The target is the ribonuclease P protein component from Leptolinea: MKRRFRLTRSNDIKRVRRAGKSYAHPLVVLVVSTASENTHRIAIITGKSVGGAVERNLIRRRLRAICDHLLPEMKPGFEAVLIARGPSQKAEFRDLENVVSSVFQRAGLINISNG

The starting design is a 92-residue minibinder: SELKRYLKVMLAFFQEEKKRAEEAGDPDLAFIFSVHADIADALLENVESDPEVEEIMAMNEQVFENALKELGVDPEEMKKRFEEADAKEDAQ

Predicted starting complex, target first:
């Protein structure tokens, strides 16, 4: 018999949920919730609307690179899911980068630096 | 799995509601359903490989309810229609 060592934070998870929000654009959706302090987590997921496995893998890599570039500007204390929508597969990288930056900014997750 | 089945029902439901909103000439509502269909689609593709899908799904339900409220749509009526669709799938 395998022991079940999966410890969940279910008791704390129920207390964390106040309100989630989504910030949608034709190319991507950002879904955000508040999380434990001093951390940020960004999951990047894709569905069949983006295309086949090759297309989904490519867009995930592009979105990951964009998020890595934005990390220094991000505020702590959130968990987010960035979802690629179908049209994102045809977007130029610069446009995709601008869109991703904009949804994070609309969500208040990026510091408005004095850049 | 039961989570996978639930996500399939959720995806189909949002796609149908998007279609209804488009036919009713309500592009803002159609956009919301389109967004949440894409979320369900992505969760479904990751349901067997990502242990956090259930938590993300729960978060998405709250986000959906809030979006409906902002558009003046009754979340309880929408929830009832979804629960009926889910129950029908179980009965089959």
């Amino acid at each position: 018999m395998k022991r079940r060592f999966r410890l969940t934070r279910s008791n704390d998870i129920k207390r964390v949920r106040r309100a989630g929000k989504s910030y949608a654009h034709p190319l991507v959706v950002l879904v955000v919730s508040t999380a434990s302090e001093n951390t940020h987590r960004i999951a990047i997921i894709t569905g069949k609307s983006v295309g086949g496995a090759v297309e989904r893998n490519l867009i995930r890599r592009r979105l990951r690179a964009i998020c890595d570039h934005l990390l220094p500007e991000m505020k702590p204390g959130f968990e987010a899911v960035l979802i690629a929508r179908g049209p994102s597969q045809k977007a130029e990288f610069r446009d995709l980068e601008n869109v991703v930056s904009s949804v994070f900014q609309r969500a208040g997750l990026i510091n408005i630096s004095n850049g | 799995s039961e989570l996978k089945r639930y996500l399939k029902v959720m995806l189909a439901f949002f796609q149908e509601e998007k279609k209804r909103a488009e036919e009713a000439g309500d592009p803002d509502l159609a956009f919301i359903f389109s967004v949440h269909a894409d979320i369900a689609d992505a969760l479904l593709e990751n349901v067997e490989s990502d242990p956090e899908v259930e938590e993300i799904m729960a978060m998405n339900e709250q986000v959906f309810e809030n979006a409906l409220k902002e558009l003046g749509v009754d979340p309880e009526e929408m929830k009832k229609r979804f629960e009926e669709a889910d129950a029908k799938e179980d009965a089959q």

The site centres on the target's strands, where A24, V29, V31, I45, V81 and I83 form a hydrophobic surface, with basic R41, K48, R56 and R85 around it. The binder's second helix lays V35, I39, A42 and L43 against this surface, while its D38 and E45 form salt bridges with target R85 and R56. Its third helix covers target V31 and V81 and reaches the loop at target G20.

All structures and effects described here come from computation, not from experiment. Each round applies one or two swaps to the baseline, the best binder so far.

## Round 1: E61T

With E61T, the binder is predicted to bind more tightly. Neither glutamate nor threonine at this third-helix position keeps a contact with the target. Elsewhere, binder F31 gains target P26 and binder I39 gains target V29, while binder V63 loses target K21, so the benefit is probably indirect. T61 joins the baseline.

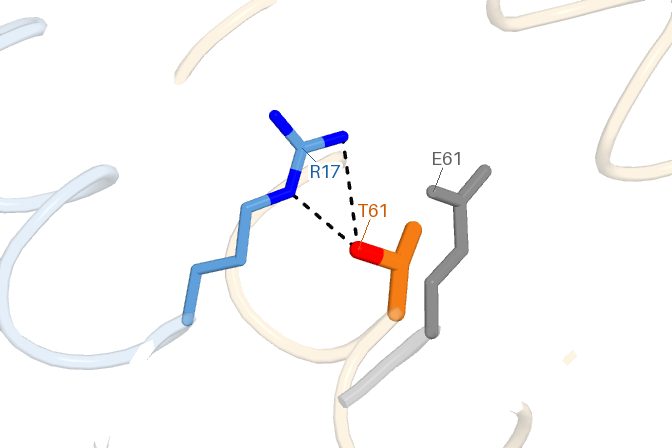
E61T near target R17, with the old side chain in gray, the new one in orange and the target in blue. In every panel, a dashed line is a polar contact in that particular model; only those that persist from model to model count as bonds in the text.

## Round 2: Q62D

Q62D leaves predicted affinity about the same. The third-helix glutamine has no lasting partner, whereas aspartate rests against target loop residue A19. The binder shifts, gaining contacts with target A43 and S33 but separating its M59 from target V81. These changes may cancel, and the swap is not kept.

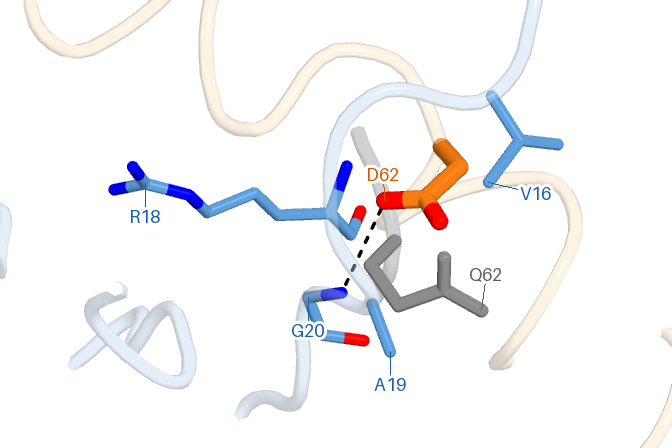
Q62D beside target V16, R18, A19 and G20, with the old binder overlaid on the new pose.

## Round 3: N60M

Predicted affinity decreases with N60M. Asparagine in the third helix grazes target V31 and V81, but methionine settles against neither. The binder moves, and its F31 and I39 lose contacts with target H25, P26 and V29, which may account for the decline. The baseline stands.

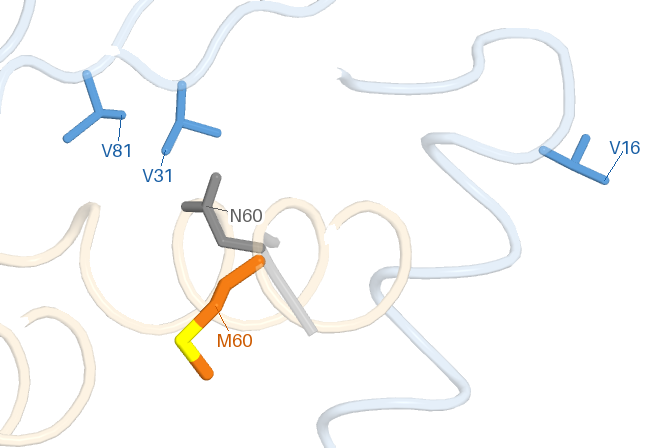
N60M with target V16, V31 and V81.

## Round 4: V35A

V35A makes little difference to predicted affinity. Valine in the second helix sits against target A24 and V29, which the smaller alanine only brushes. Binder D41 also loses its hydrogen bond to target S49. The contacts do not explain why these losses are tolerated. V35 stays.

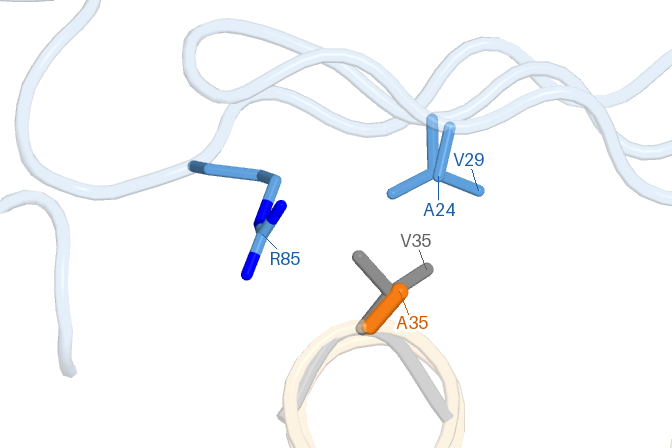
V35A facing target A24, V29 and R85, with the old binder overlaid on the new pose.

## Round 5: M57L and Q62D

Together, M57L and Q62D leave predicted binding essentially unchanged. Both lie in the third helix. Position 57 engages the target with neither side chain, and D62 adds only glancing contact with target R18 and G20. The pose shifts and binder M59 loses target V81. Neither swap is retained.

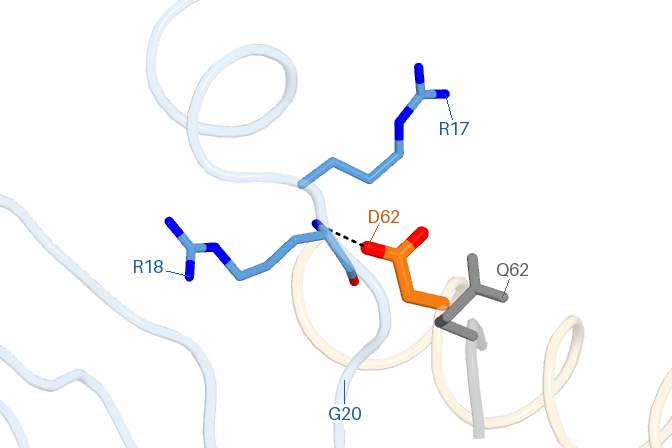
Q62D near target R17, R18 and G20.

## Round 6: A58E

The A58E variant is predicted to bind about as tightly as the baseline. Although the pose moves, neither residue at this third-helix position holds a target contact, so the added charge apparently finds no partner. Alanine remains.

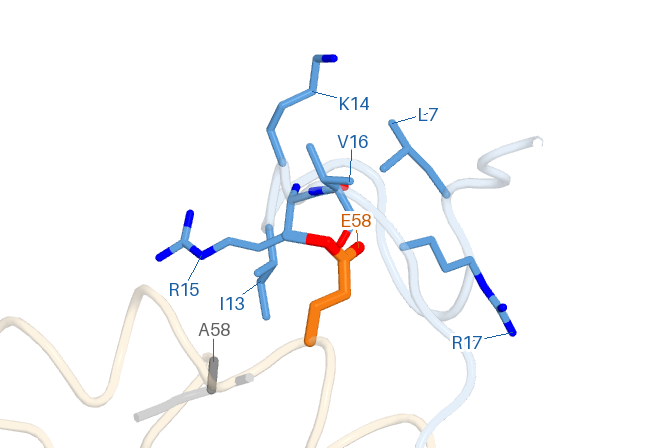
A58E with target L7 and I13 through R17, with the old binder overlaid on the new pose.

## Round 7: F31T

Predicted affinity holds steady with F31T. The second-helix phenylalanine lies across target A24, H25 and P26, and threonine gives up those contacts. The binder repositions, bringing its A42 against target I83 while losing contacts with target K48 and V81. The ring seems dispensable here, though the baseline keeps it.

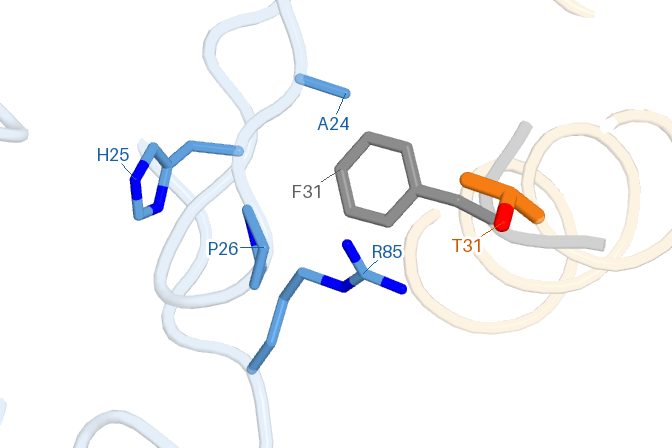
F31T beside target A24, H25, P26 and R85.

## Round 8: A42S and A58W

With A42S and A58W, the binder is predicted to bind far more weakly. In the baseline, second-helix A42 nestles against target I45 and T46, while A58 has no regular partner. The variant cannot be placed reliably, so its contacts are unknown. A hydroxyl in a snug, nonpolar spot could be costly, but so could the bulky tryptophan. Both are dropped.

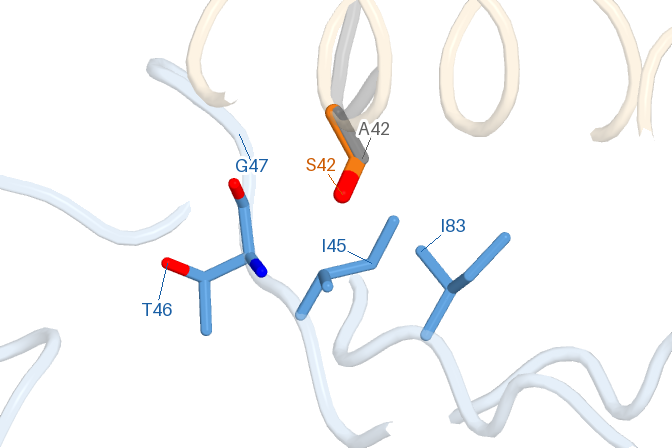
A42S with target I45, T46, G47 and I83, with the variant overlaid on the earlier pose.

## Round 9: S34R and E45D

Predicted affinity decreases sharply with S34R and E45D, both in the second helix. Beforehand, binder S34 hydrogen-bonds to target R85, and binder E45 lies along target G47 and K48 while pairing with target R56. No dependable model of the new complex emerges. Arginine might repel target R85, and the shorter aspartate might fall short of target R56, but the effects cannot be separated. Neither is kept.

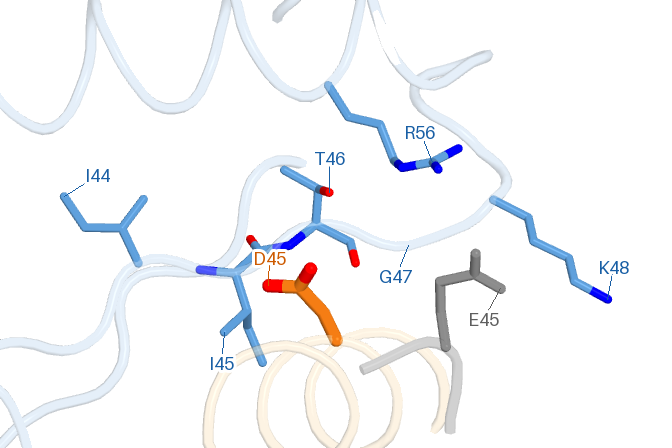
E45D near target I44 through K48 and R56, with the variant overlaid on the earlier pose.

## Round 10: E55P

E55P has no appreciable effect on predicted affinity. The pose shifts, but neither residue maintains a target contact. Proline usually disrupts helices, and may be tolerated because it falls early in the third. The baseline is unchanged.

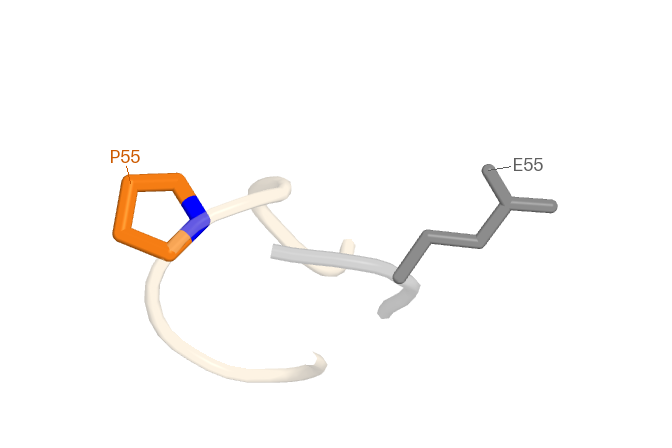
E55P with the old binder overlaid on the new pose and no target residue near enough to draw.

## Round 11: A42E and A58E

Combining A42E with A58E gives a binder predicted to bind much more weakly. Binder A42 originally fits against target I45 and T46, and the variant has no trustworthy placement. Since A58E alone is neutral on this baseline, A42E is the likely cause. Together with round 8, this suggests that position 42 needs a small, nonpolar side chain. Both swaps are discarded.

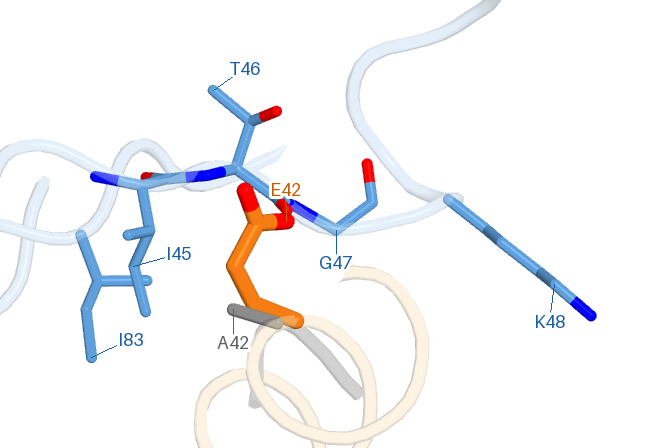
A42E with target I45 through K48 and I83, with the variant overlaid on the earlier pose.

## Round 12: E54A and Q62D

Predicted affinity increases with E54A and Q62D. Third-helix position 54 has no stable target contact before or after, and D62 merely skims target A19, so the contacts offer little explanation. Q62D alone is neutral, which points to E54A or to the combination. Both enter the baseline alongside T61.

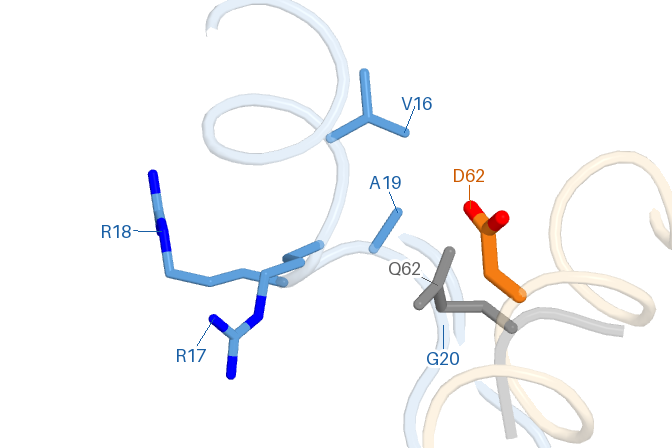
Q62D alongside target V16 through G20.

## Round 13: A58E

On the updated baseline, A58E is predicted to make the binder bind more weakly. Alanine has no steady partner, while glutamate reaches target R4 in a shifted pose that also brings binder M59 against target E79. These added contacts do not explain the decline, a reminder that touching more of the target need not help. A58 stays.

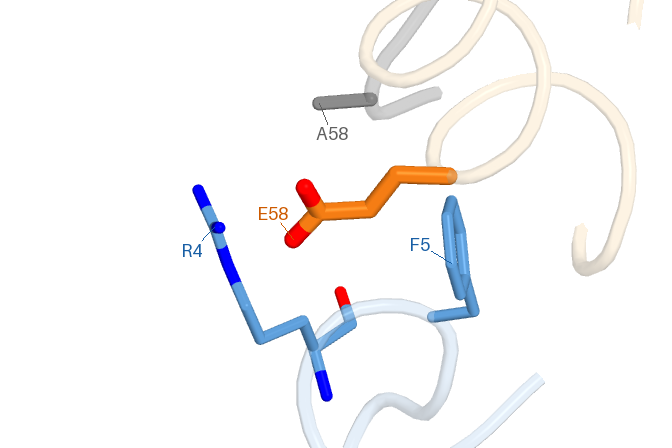
A58E near target R4 and F5.

## Round 14: V63A

V63A decreases predicted affinity. The third-helix valine makes light contact with target S22, which alanine loses as the pose shifts. Valine's bulk may help seat this part of the helix, and it is retained.

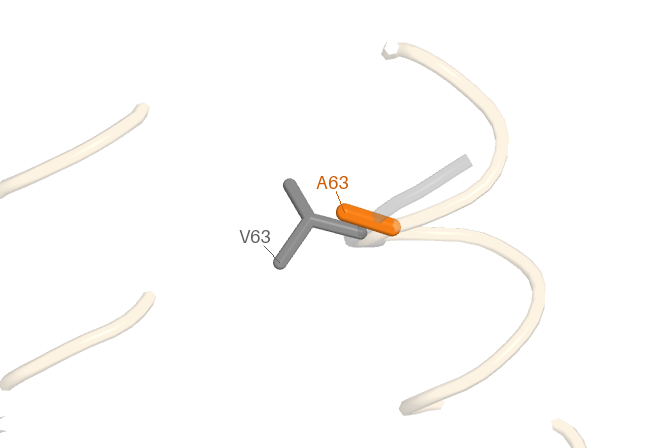
V63A with the old binder overlaid on the new pose and no target residue within drawing range.

## Round 15: D41N

The D41N variant is predicted to bind more weakly. The second-helix aspartate lies against target G47 and K48 and hydrogen-bonds to the backbone of target K48 and S49. Asparagine keeps only a faint contact with target K48, and binder A42 loses target T46. Backbone NH groups are good partners for a carboxylate, which probably explains why a neutral amide of similar size cannot substitute. D41 remains.

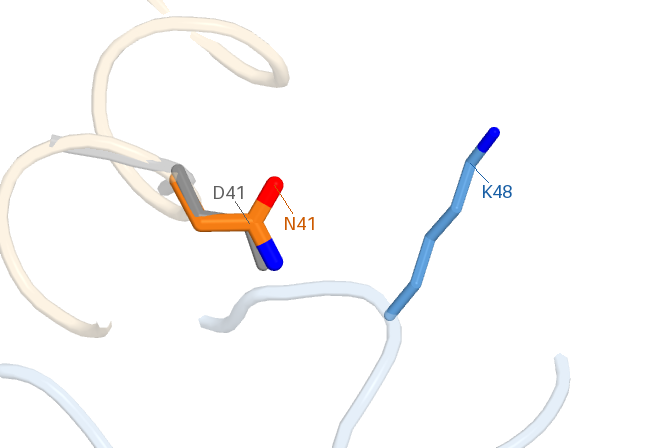
D41N beside target K48, with the old binder overlaid on the new pose.

## Round 16: N60M

With N60M on the current baseline, predicted affinity increases. Where asparagine just brushes target V31, methionine now lies against both V31 and V81, a suitable setting for a flexible hydrophobic chain. As the pose adjusts, binder M59 gains target V31 and binder I39 loses target I83.

The same swap is unfavorable in round 3, and the backgrounds differ only by E54A and Q62D. Those changes apparently let methionine reach the valines. M60 is carried forward.

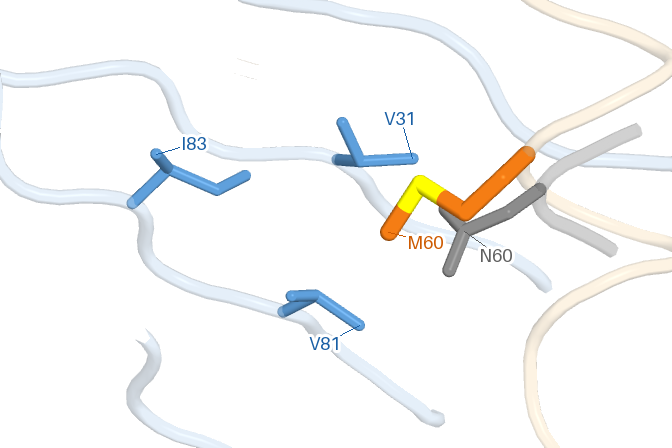
N60M with target V31, V81 and I83.

## Round 17: M60I

M60I leaves predicted affinity roughly level. Isoleucine preserves methionine's contact with target V31 but not V81, while a shift returns binder I39 to target I83. One hydrophobic contact plausibly offsets the other, and M60 stays.

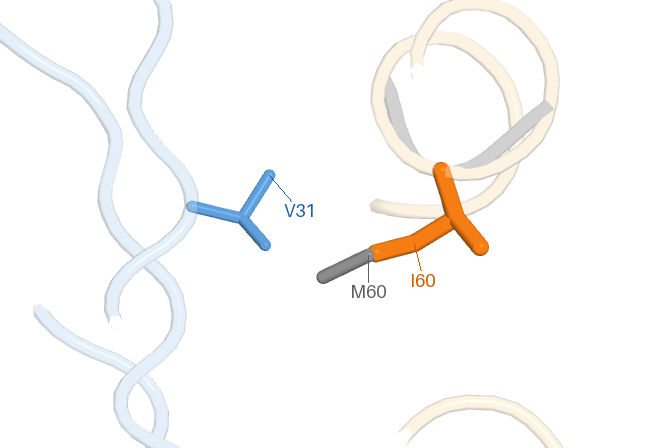
M60I against target V31, with the old binder overlaid on the new pose.

## What the target wants

The best design carries E54A, N60M, E61T and Q62D, and is predicted to bind far more tightly than the start: SELKRYLKVMLAFFQEEKKRAEEAGDPDLAFIFSVHADIADALLENVESDPEVAEIMAMMTDVFENALKELGVDPEEMKKRFEEADAKEDAQ

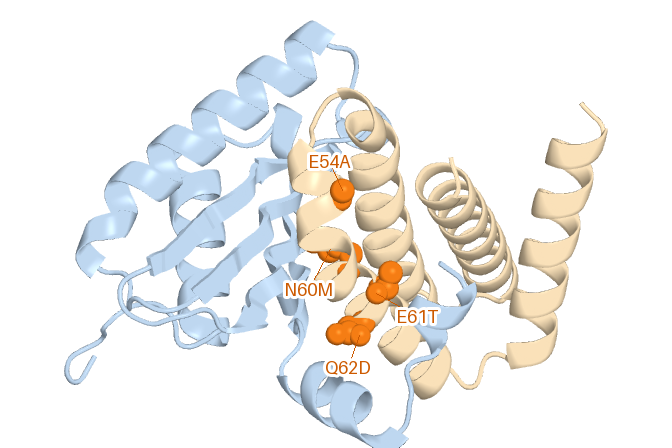
The final complex, with the target in pale blue, the binder in pale orange and side chains that differ from the start as orange spheres.

The predictions favor a hydrophobic face bordered by acidic anchors. On the binder's second helix, that means aspartate at 41 for the backbone of target K48 and S49, and probably a small nonpolar residue at 42 against target I45 and T46. Binder S34 and D38 engage target R85, and binder E45 pairs with target R56, although none of these three is tested alone.

On the third helix, the predictions favor valine over alanine at 63 and, with A54 and D62 present, methionine or isoleucine at 60 over target V31. Binder I56 and M59 extend that hydrophobic cover, while binder E52 and E55 pair with target R41.

The models argue against neutralizing binder D41, placing polar or charged groups at 42, combining S34R with E45D, and adding glutamate at 58 once A54 and D62 are present. Binder positions 31, 35 and 55 tolerate the swaps tried, but a swap's predicted effect can change with the rest of the sequence.